The target is a DUF3293 domain-containing protein from Shewanella, possibly just one domain of it: MDVGFNQLWQHYQNSCFLLTQCLNPPCSFAIITASNPLGTILSTSQNRLRDKQLQRDIHQSGCAYRALVGASLDLQHMEKSWAIYMDQQTAYQLAHKYQQNAFYFVEEGNIQLLPCHCDAQPVQMGPFEQFVRIVEELPEIHD

The starting binder is a nanobody, numbered sequentially along its chain: QVQLQESGGGLVQAGGSLRLSCAASGNTSILVVMGWYRQAPGKEREFVAAISWGGITLYADSVKGRFTISRDNAKNTVYLQMNSLKPEDTAVYYCASAGLQYWGQGTQVTVSS

Co-folded model of the target and the binder:
């Protein structure tokens, strides 16, 4: 049993999301990052390249999407991410392509944490709005 | 950018209480999570507590039940109420923001036996 991963899993459940626009409930959407594959901390430059590639994939899919920033409640991490209006199975495949341990799925205004490259169980986190702050612009992420 | 300023540190006897404040200024819209780290002499900085914009809190195990974090979003200020203080709580306490991108200068807390 990996004690470090269990801490990571709990931190994912306490993520906070910065958005510049309210998202349209009751639409379903995923939240996916390309940053830090399998939890390995990459440089800001490496994560920016991965983020641009992810954005290209999302754009080519034809799905509506919005930029956001995820932040961990323990203050250690901020990650550029995307809200993507796509179904859960398609979102899983996309998160899997980017070697993510997990991704989020919002359905009927409720957010859940879904495993991808890990053996954890799905977690219902409750109302999405509890985890969101609307801001004028997203922060830059620094090393 | 953002500036974080701590206040409220000082000398207190074991069993006593202190309340730290962290006032944020500048582009405070990015302060979705704020909190406290501390560093004792010769040790690495360690997480103490954090609070989200929406009021969700997280505490280090060593302070649970003794410390309470709160925030006043209108004043862009975060508070750490420290009760039942122990000599082991002696440290410089730093206010920090999400991603550890901004730090205050620190405020000394000294707990005497």
């Amino acid at each position: 049993m990996d004690v470090g991963f269990n801490q990571l899993w709990q931190h994912y459940q306490n993520s906070c999301f910065l958005l510049t626009q309210c998202l349209n409930p009751p639409c379903s959407f995923a939240i996916i990052t390309a940053s830090n594959p399998l939890g390995t901390i990459l440089s800001t430059s490496q994560n920016r390249l991965r983020d641009k590639q992810l954005q290209r994939d999302i754009h080519q899919s034809g799905c509506a999407y919005r930029a956001l920033v995820g932040a961990s409640l323990d203050l250690q991490h901020m990650e550029k991410s995307w809200a993507i209006y796509m179904d859960q199975q398609t979102a899983y495949q996309l998160a899997h392509k980017y070697q993510q341990n997990a991704f989020y799925f919002v359905e009927e205004g409720n957010i859940q944490l879904l495993p991808c490259h890990c053996d954890a169980q799905p977690v219902q986190m409750g109302p999405f709005e509890q985890f969101v702050r609307i801001v004028e612009e997203l922060p830059e992420i620094h090393d | 950018q953002v500036q974080l300023q701590e206040s409220g540190g000082g000398l207190v006897q074991a069993g006593g209480s202190l309340r730290l404040s962290c006032a944020a200024s500048g582009n405070t819209s990015i302060l979705v999570v704020m909190g406290w780290y501390r560093q004792a002499p010769g040790k690495e900085r360690e997480f103490v507590a954090a609070i989200s914009w929406g009021g969700i809190t997280l505490y280090a195990d060593s302070v649970k039940g003794r410390f309470t974090i709160s925030r006043d979003n209108a004043k862009n200020t975060v508070y750490l109420q420290m009760n039942s203080l122990k000599p082991e709580d002696t440290a410089v306490y730093y206010c920090a923001s999400a991603g550890l991108q901004y730090w205050g200068q620190g405020t000394q807390v000294t707990v005497s036996s």

All structures and effects on binding here come from computed models of the complex, not from measurements.

What happens when the binder's glutamine 101 is changed to aspartate? This CDR3 residue lies against the target's Met78 and His142 and hydrogen-bonds to the backbone of Glu140 and His142. The mutation is computed to be highly unfavorable, leaving no reliable model of the complex. Aspartate is shorter, cannot donate a side-chain hydrogen bond and brings negative charge near Glu140, any of which could explain the loss.

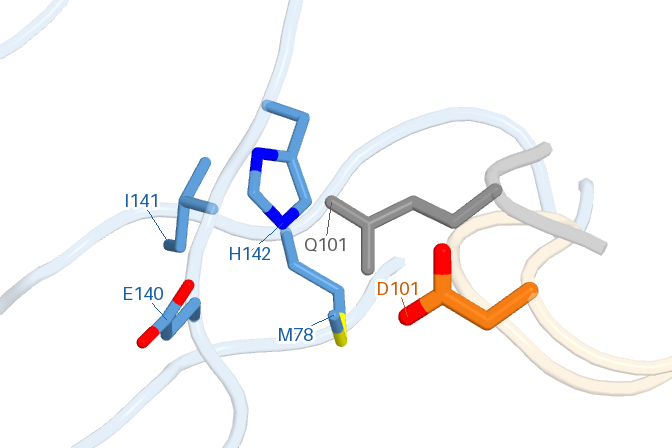
Glutamine 101 to aspartate near the target's Met78, Glu140 and His142, with the old side chain gray, the new one orange and target residues blue. Each close-up shows one of several predicted models, with close polar atoms joined by dashes; the discussion ignores those that don't recur across predictions.

How does the starting binder respond to valine 32 to proline, alanine 98 to glycine and glycine 99 to serine? Val32 in CDR1 contacts the target's Cys16 and Leu18. In CDR3, Ala98 contacts target Met78, and Gly99 makes a backbone hydrogen bond with target Leu75. The set is expected to hurt badly, and no convincing complex forms. All three mutations alter backbone flexibility, so the loops may lose their shape.

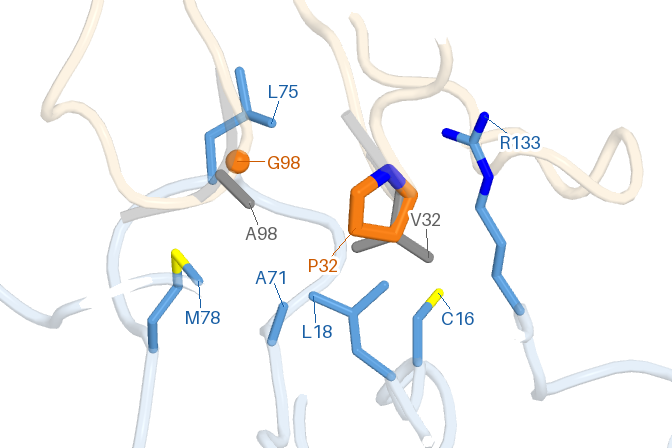
Valine 32 to proline and alanine 98 to glycine, overlaid on the earlier pose near target Cys16, Leu18 and Met78.

What about valine 33 to isoleucine, serine 97 to aspartate and glycine 99 to alanine? Val33 in CDR1 nestles against the target's Cys16, Leu73 and Leu75. Ser97 only grazes Leu75, with which Gly99 pairs its backbone. This combination is computed to be strongly unfavorable, and the binder's placement becomes uncertain. A charge near the leucine or a side chain at position 99 could be responsible, but neither is tested alone.

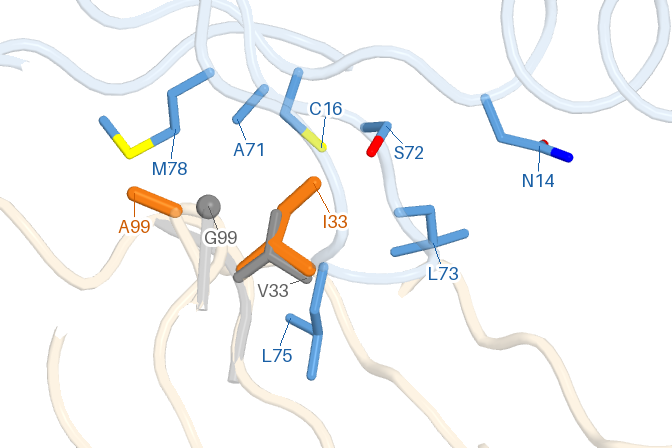
Valine 33 to isoleucine and glycine 99 to alanine, overlaid on the earlier pose near target Cys16, Leu73 and Leu75.

What does methionine 34 to phenylalanine do? The binder's Met34, in CDR1, has only a glancing contact with target Leu75. The mutation is expected to help, and this variant becomes the running best. Phe34 touches Leu75 just as lightly, so the contacts do not explain the gain. This position usually faces a nanobody's core, where a ring might adjust how the loop is supported.

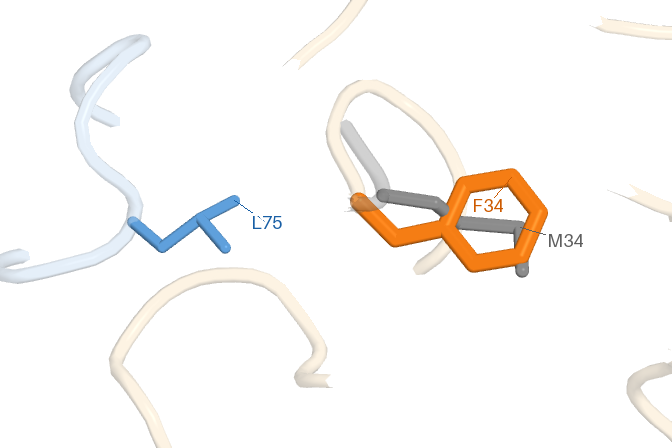
Methionine 34 to phenylalanine beside target Leu75.

With Phe34 in place, what is the effect of alanine 98 to proline? Ala98 now sits lightly against the target's Ala71, Leu75 and Met78. The change is computed to be very unfavorable, with no dependable binding pose. Proline restricts the backbone, and in this sequence context it may shift the neighboring residues that pair with Leu75.

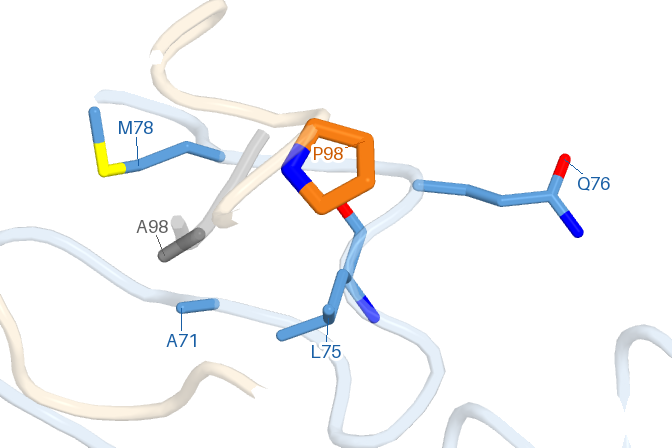
Alanine 98 to proline, overlaid on the earlier pose near target Ala71, Leu75 and Met78.

How does the running best fare with alanine 96 to leucine, serine 97 to valine and glycine 99 to asparagine? The first two skim target Leu75, and the third bonds to its backbone. These mutations are expected to hurt severely, and the model cannot settle on a complex. Each enlarges a small CDR3 residue, which suggests crowding.

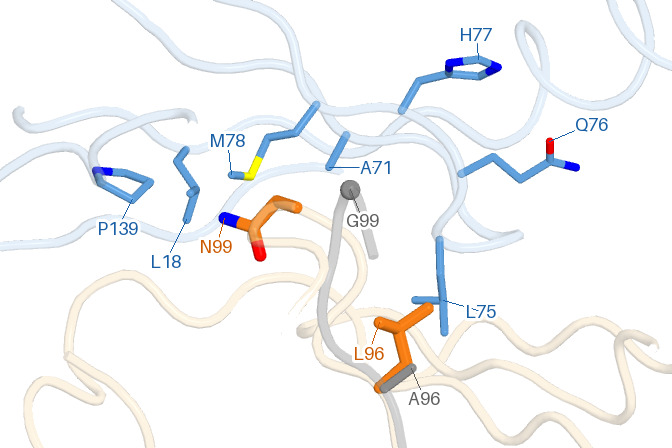
Glycine 99 to asparagine and alanine 96 to leucine, overlaid on the earlier pose near target Leu75, Gln76 and Met78.

What follows from glycine 54 to asparagine in CDR2? Gly54 has no consistent contact with the target. The mutation is computed to be unfavorable and is not kept. Yet Asn54 hydrogen-bonds to the backbone of target Gln130, and the binder's Trp53 gains contact with target Val132. The contacts therefore do not account for the decline, and an added hydrogen bond need not mean a better design.

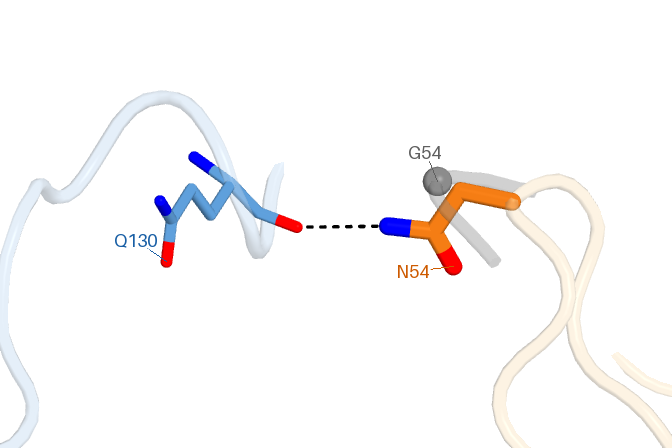
Glycine 54 to asparagine beside target Gln130.

What comes of serine 29 to methionine, isoleucine 51 to asparagine and tryptophan 53 to glutamate? Ser29 in CDR1 rests on target Val135. In CDR2, Ile51 brushes target Leu73, and Trp53 lies against target Arg133. The trio is expected to hurt greatly, yielding no credible pose. Glutamate could in principle pair with arginine, but it gives up the broad ring, while asparagine at the usually buried position 51 may unsettle the loop.

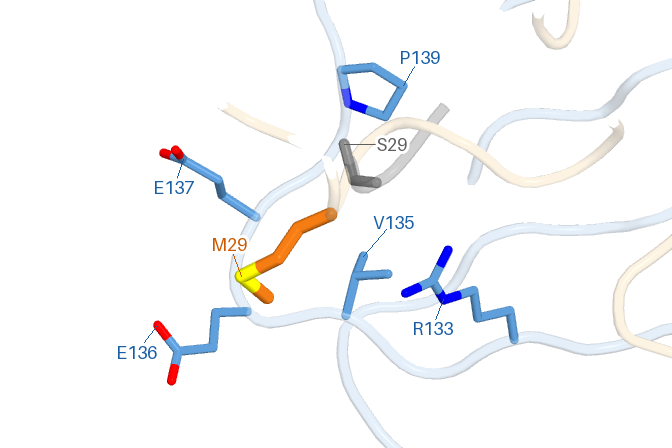
Serine 29 to methionine, overlaid on the earlier pose near target Arg133, Val135 and Glu137.

What if the mutations are threonine 28 to serine, phenylalanine 34 to threonine and tryptophan 53 to leucine? Thr28 in CDR1 has a backbone hydrogen bond to target Arg133, Phe34 grazes target Leu75, and Trp53 leans on Arg133. The result is computed to be sharply unfavorable, without a trustworthy complex. All three side chains shrink, so lost packing, at Arg133 or inside the binder, is a plausible cause.

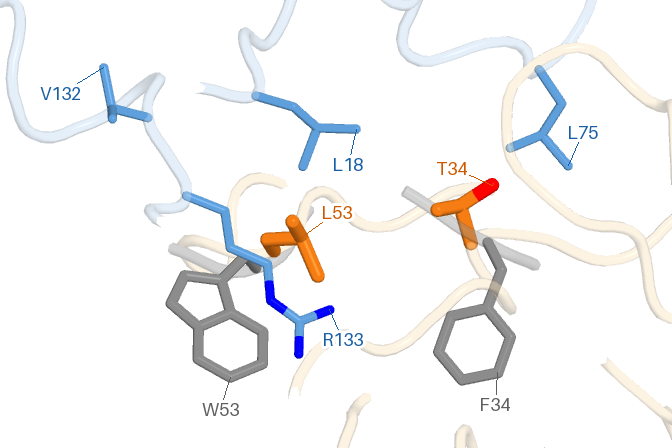
Tryptophan 53 to leucine and phenylalanine 34 to threonine, overlaid on the earlier pose near target Leu75, Val132 and Arg133.

What does serine 97 to leucine do by itself? The binder's Ser97 makes only slight contact with target Leu75. This single change is expected to hurt a great deal, and the binder has no well-defined position on the target. So light a contact explains little. Ser97 may instead help shape the base of CDR3, which would fit the losses in the sets containing aspartate or valine there.

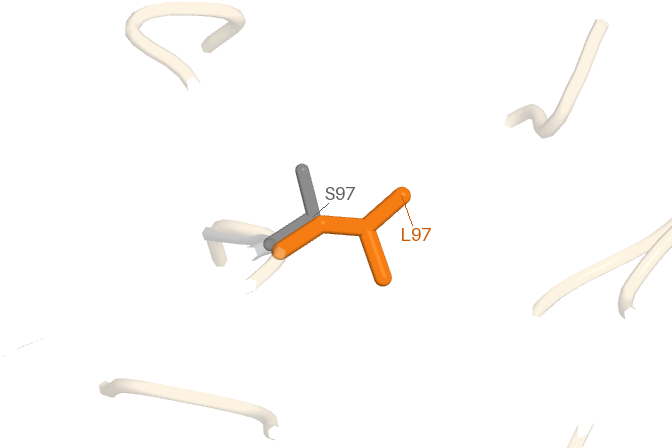
Serine 97 to leucine, overlaid on the earlier pose, with no target residue close enough to draw.

How do isoleucine 30 to phenylalanine, leucine 31 to asparagine and alanine 96 to serine work together? In CDR1, Ile30 lightly touches the target's Met78 and Pro139, and Leu31 its Arg133. Ala96 skims target Leu75. The computed effect is heavily unfavorable, with no reliable pose. These faint contacts point to no culprit, though a bulky ring beside a newly polar residue could rearrange CDR1.

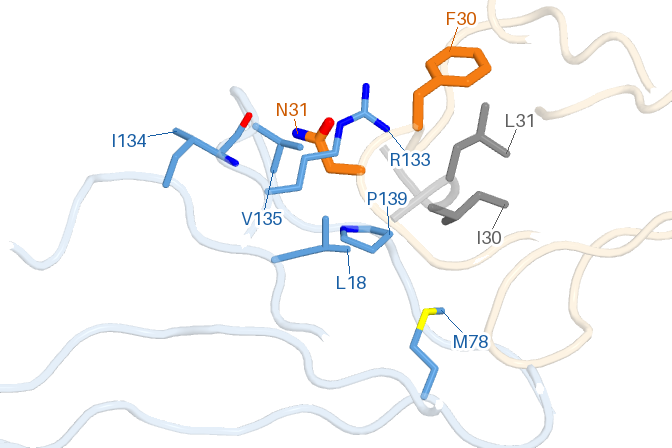
Isoleucine 30 to phenylalanine and leucine 31 to asparagine, overlaid on the earlier pose near target Met78, Arg133 and Pro139.

What is the result of isoleucine 30 to serine, valine 33 to isoleucine and glutamine 101 to arginine? Ile30 brushes the target's Met78 and Pro139, and Val33 meets its Cys16, Leu73 and Leu75. Gln101 contacts target Met78, Ile141 and His142 and bonds to the backbone of Glu140 and His142. Together the changes are expected to hurt badly, and the modelled complex is unreliable. The earlier aspartate result makes position 101 a suspect, since glutamine's length and neutral amide may both matter.

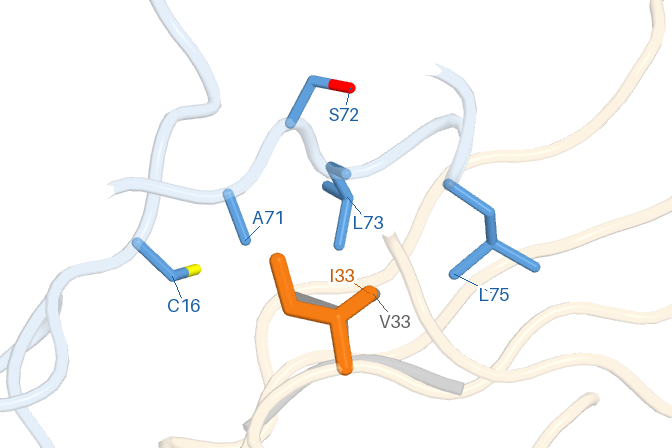
Valine 33 to isoleucine, overlaid on the earlier pose near target Cys16, Ala71, Leu73 and Leu75.

Where do alanine 50 to serine, serine 97 to methionine and alanine 98 to isoleucine lead? Ala50 in CDR2 presses on target Leu75, Ser97 grazes it, and Ala98 lightly meets target Ala71, Leu75 and Met78. This step is computed to be deeply unfavorable and gives no convincing pose. It puts a hydroxyl beside the nonpolar leucine and adds bulk to CDR3, and either could disrupt the fit.

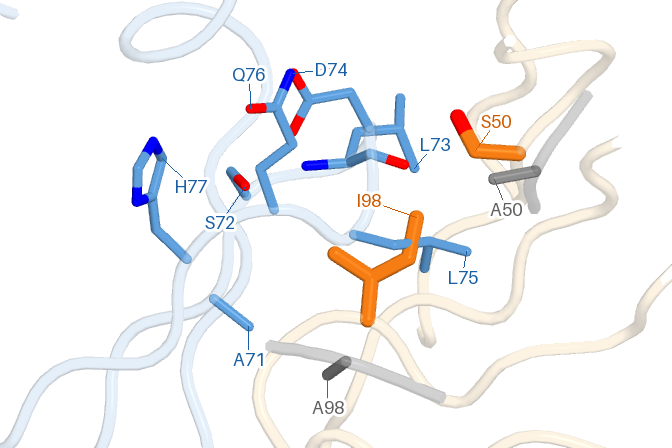
Alanine 98 to isoleucine and alanine 50 to serine, overlaid on the earlier pose near target Ala71, Leu73 and Leu75.

What about asparagine 27 to aspartate, alanine 98 to glutamate and tyrosine 102 to tryptophan? Asn27 in CDR1 makes no lasting target contact. Ala98 borders the target's Ala71, Leu75 and Met78, and Tyr102 in CDR3 just reaches its His142. A large loss is predicted: the mutations are expected to hurt enough that no pose is dependable. Glutamate among three nonpolar residues is a likely liability, though it is not isolated.

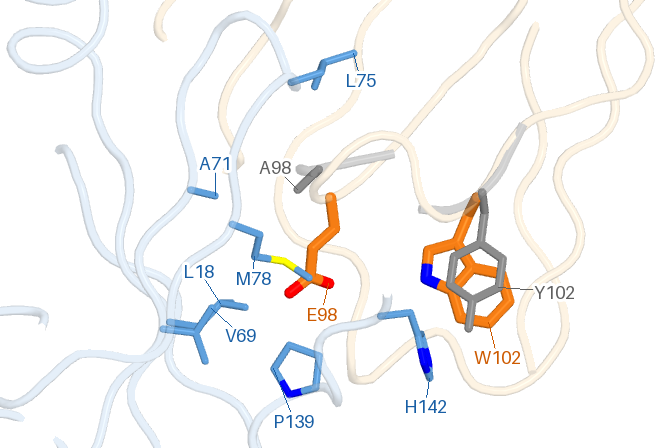
Alanine 98 to glutamate and tyrosine 102 to tryptophan, overlaid on the earlier pose near target Leu75, Met78 and His142.

What happens with valine 33 to isoleucine, isoleucine 56 to arginine and alanine 98 to proline? Val33 contacts the target's Cys16, Leu73 and Leu75, Ile56 in CDR2 lies on its Phe131, and Ala98 skims its Ala71, Leu75 and Met78. The combination is computed to be favorable, and all three mutations join Phe34 in the running best. Ile33 keeps valine's contacts and also reaches Ala71, perhaps filling the nonpolar patch better. Arg56 still lies on Phe131, as its long chain allows, and Pro98 keeps alanine's light contacts. Because proline alone was very unfavorable, its effect evidently depends on one or both companions.

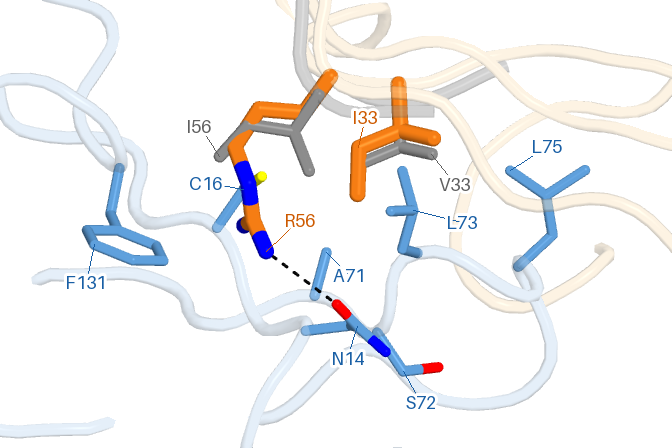
Valine 33 to isoleucine and isoleucine 56 to arginine near target Cys16, Ala71, Leu75 and Phe131.

On this new background, what does alanine 96 to leucine do? The binder's Ala96 still only grazes target Leu75. The mutation is expected to hurt severely, with no credible complex remaining. Leucine is tested alone this time, and its bulk probably does not fit at the base of CDR3.

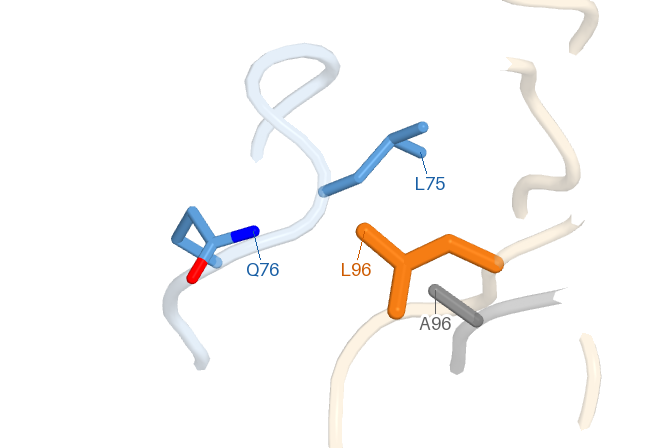
Alanine 96 to leucine, overlaid on the earlier pose near target Leu75 and Gln76.

How does the running best respond to isoleucine 30 to leucine, phenylalanine 34 to methionine and glycine 54 to asparagine? Ile30 now rests on the target's Met78 and Pro139, Phe34 brushes its Leu75, and Gly54 has no regular partner. The set is expected to help and is carried forward. Leu30 and the restored Met34 keep the contacts of the residues they replace, while Asn54 bonds to the backbone of target Gln130. The binder's Trp53 gains contact with target Cys16, Phe131 and Val132, and its Arg71 is no longer close to the like-charged target Arg133. Broader packing and less repulsion may explain the gain. No single mutation can be credited, particularly since Asn54 alone was unfavorable earlier.

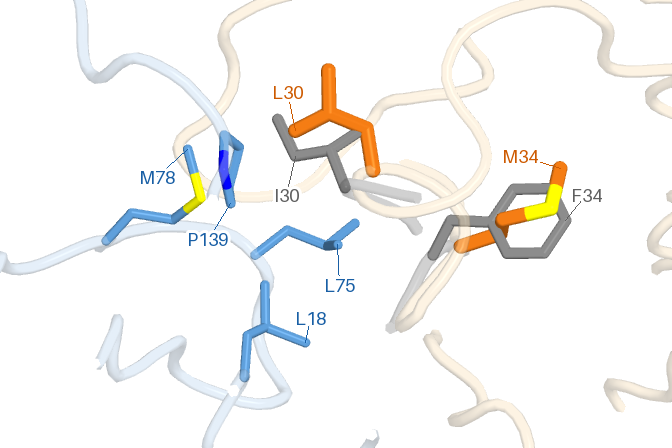
Isoleucine 30 to leucine and phenylalanine 34 to methionine near target Leu75, Met78 and Pro139.

This design is the overall best, computed to be far more favorable than the start and modelled with a confident interface. It differs from the start by Leu30, Ile33, Asn54, Arg56 and Pro98: QVQLQESGGGLVQAGGSLRLSCAASGNTSLLVIMGWYRQAPGKEREFVAAISWNGRTLYADSVKGRFTISRDNAKNTVYLQMNSLKPEDTAVYYCASPGLQYWGQGTQVTVSS

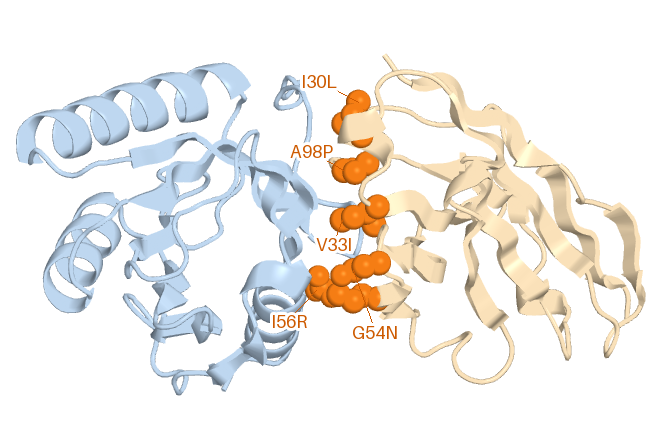
The whole final complex, with the target pale blue, the binder pale orange and side chains that differ from the start as orange spheres.

The predictions favor a binder that surrounds the target's Leu75. Ile33, Ala50 and Pro98 supply compact nonpolar surfaces there, while Gly99 and Leu100 pair with the leucine's backbone. Framework Tyr37 packs against it and bonds to the backbone of target Asp74, which the binder's Phe47 and Leu58 also contact. Nearby, aliphatic Leu30 covers target Met78 and Pro139, and Val32 meets target Leu18 and Arg133.

Around this center, the models favor a large aromatic at binder position 53, against target Cys16 and Phe131 through Arg133, and polar groups that reach the target's backbone. Gln101 bonds to Glu140 and His142, Asn54 to Gln130, and Arg56, in the final model, to Asn14 and Ser15.

The clearest things to avoid are leucine at binder position 96 or 97 and aspartate at 101. Replacing Gly99 or Trp53 also looks risky, though both were changed only in groups. Pro98 and Asn54 are favored only with their accompanying mutations, so each is best judged in the context of the whole binder.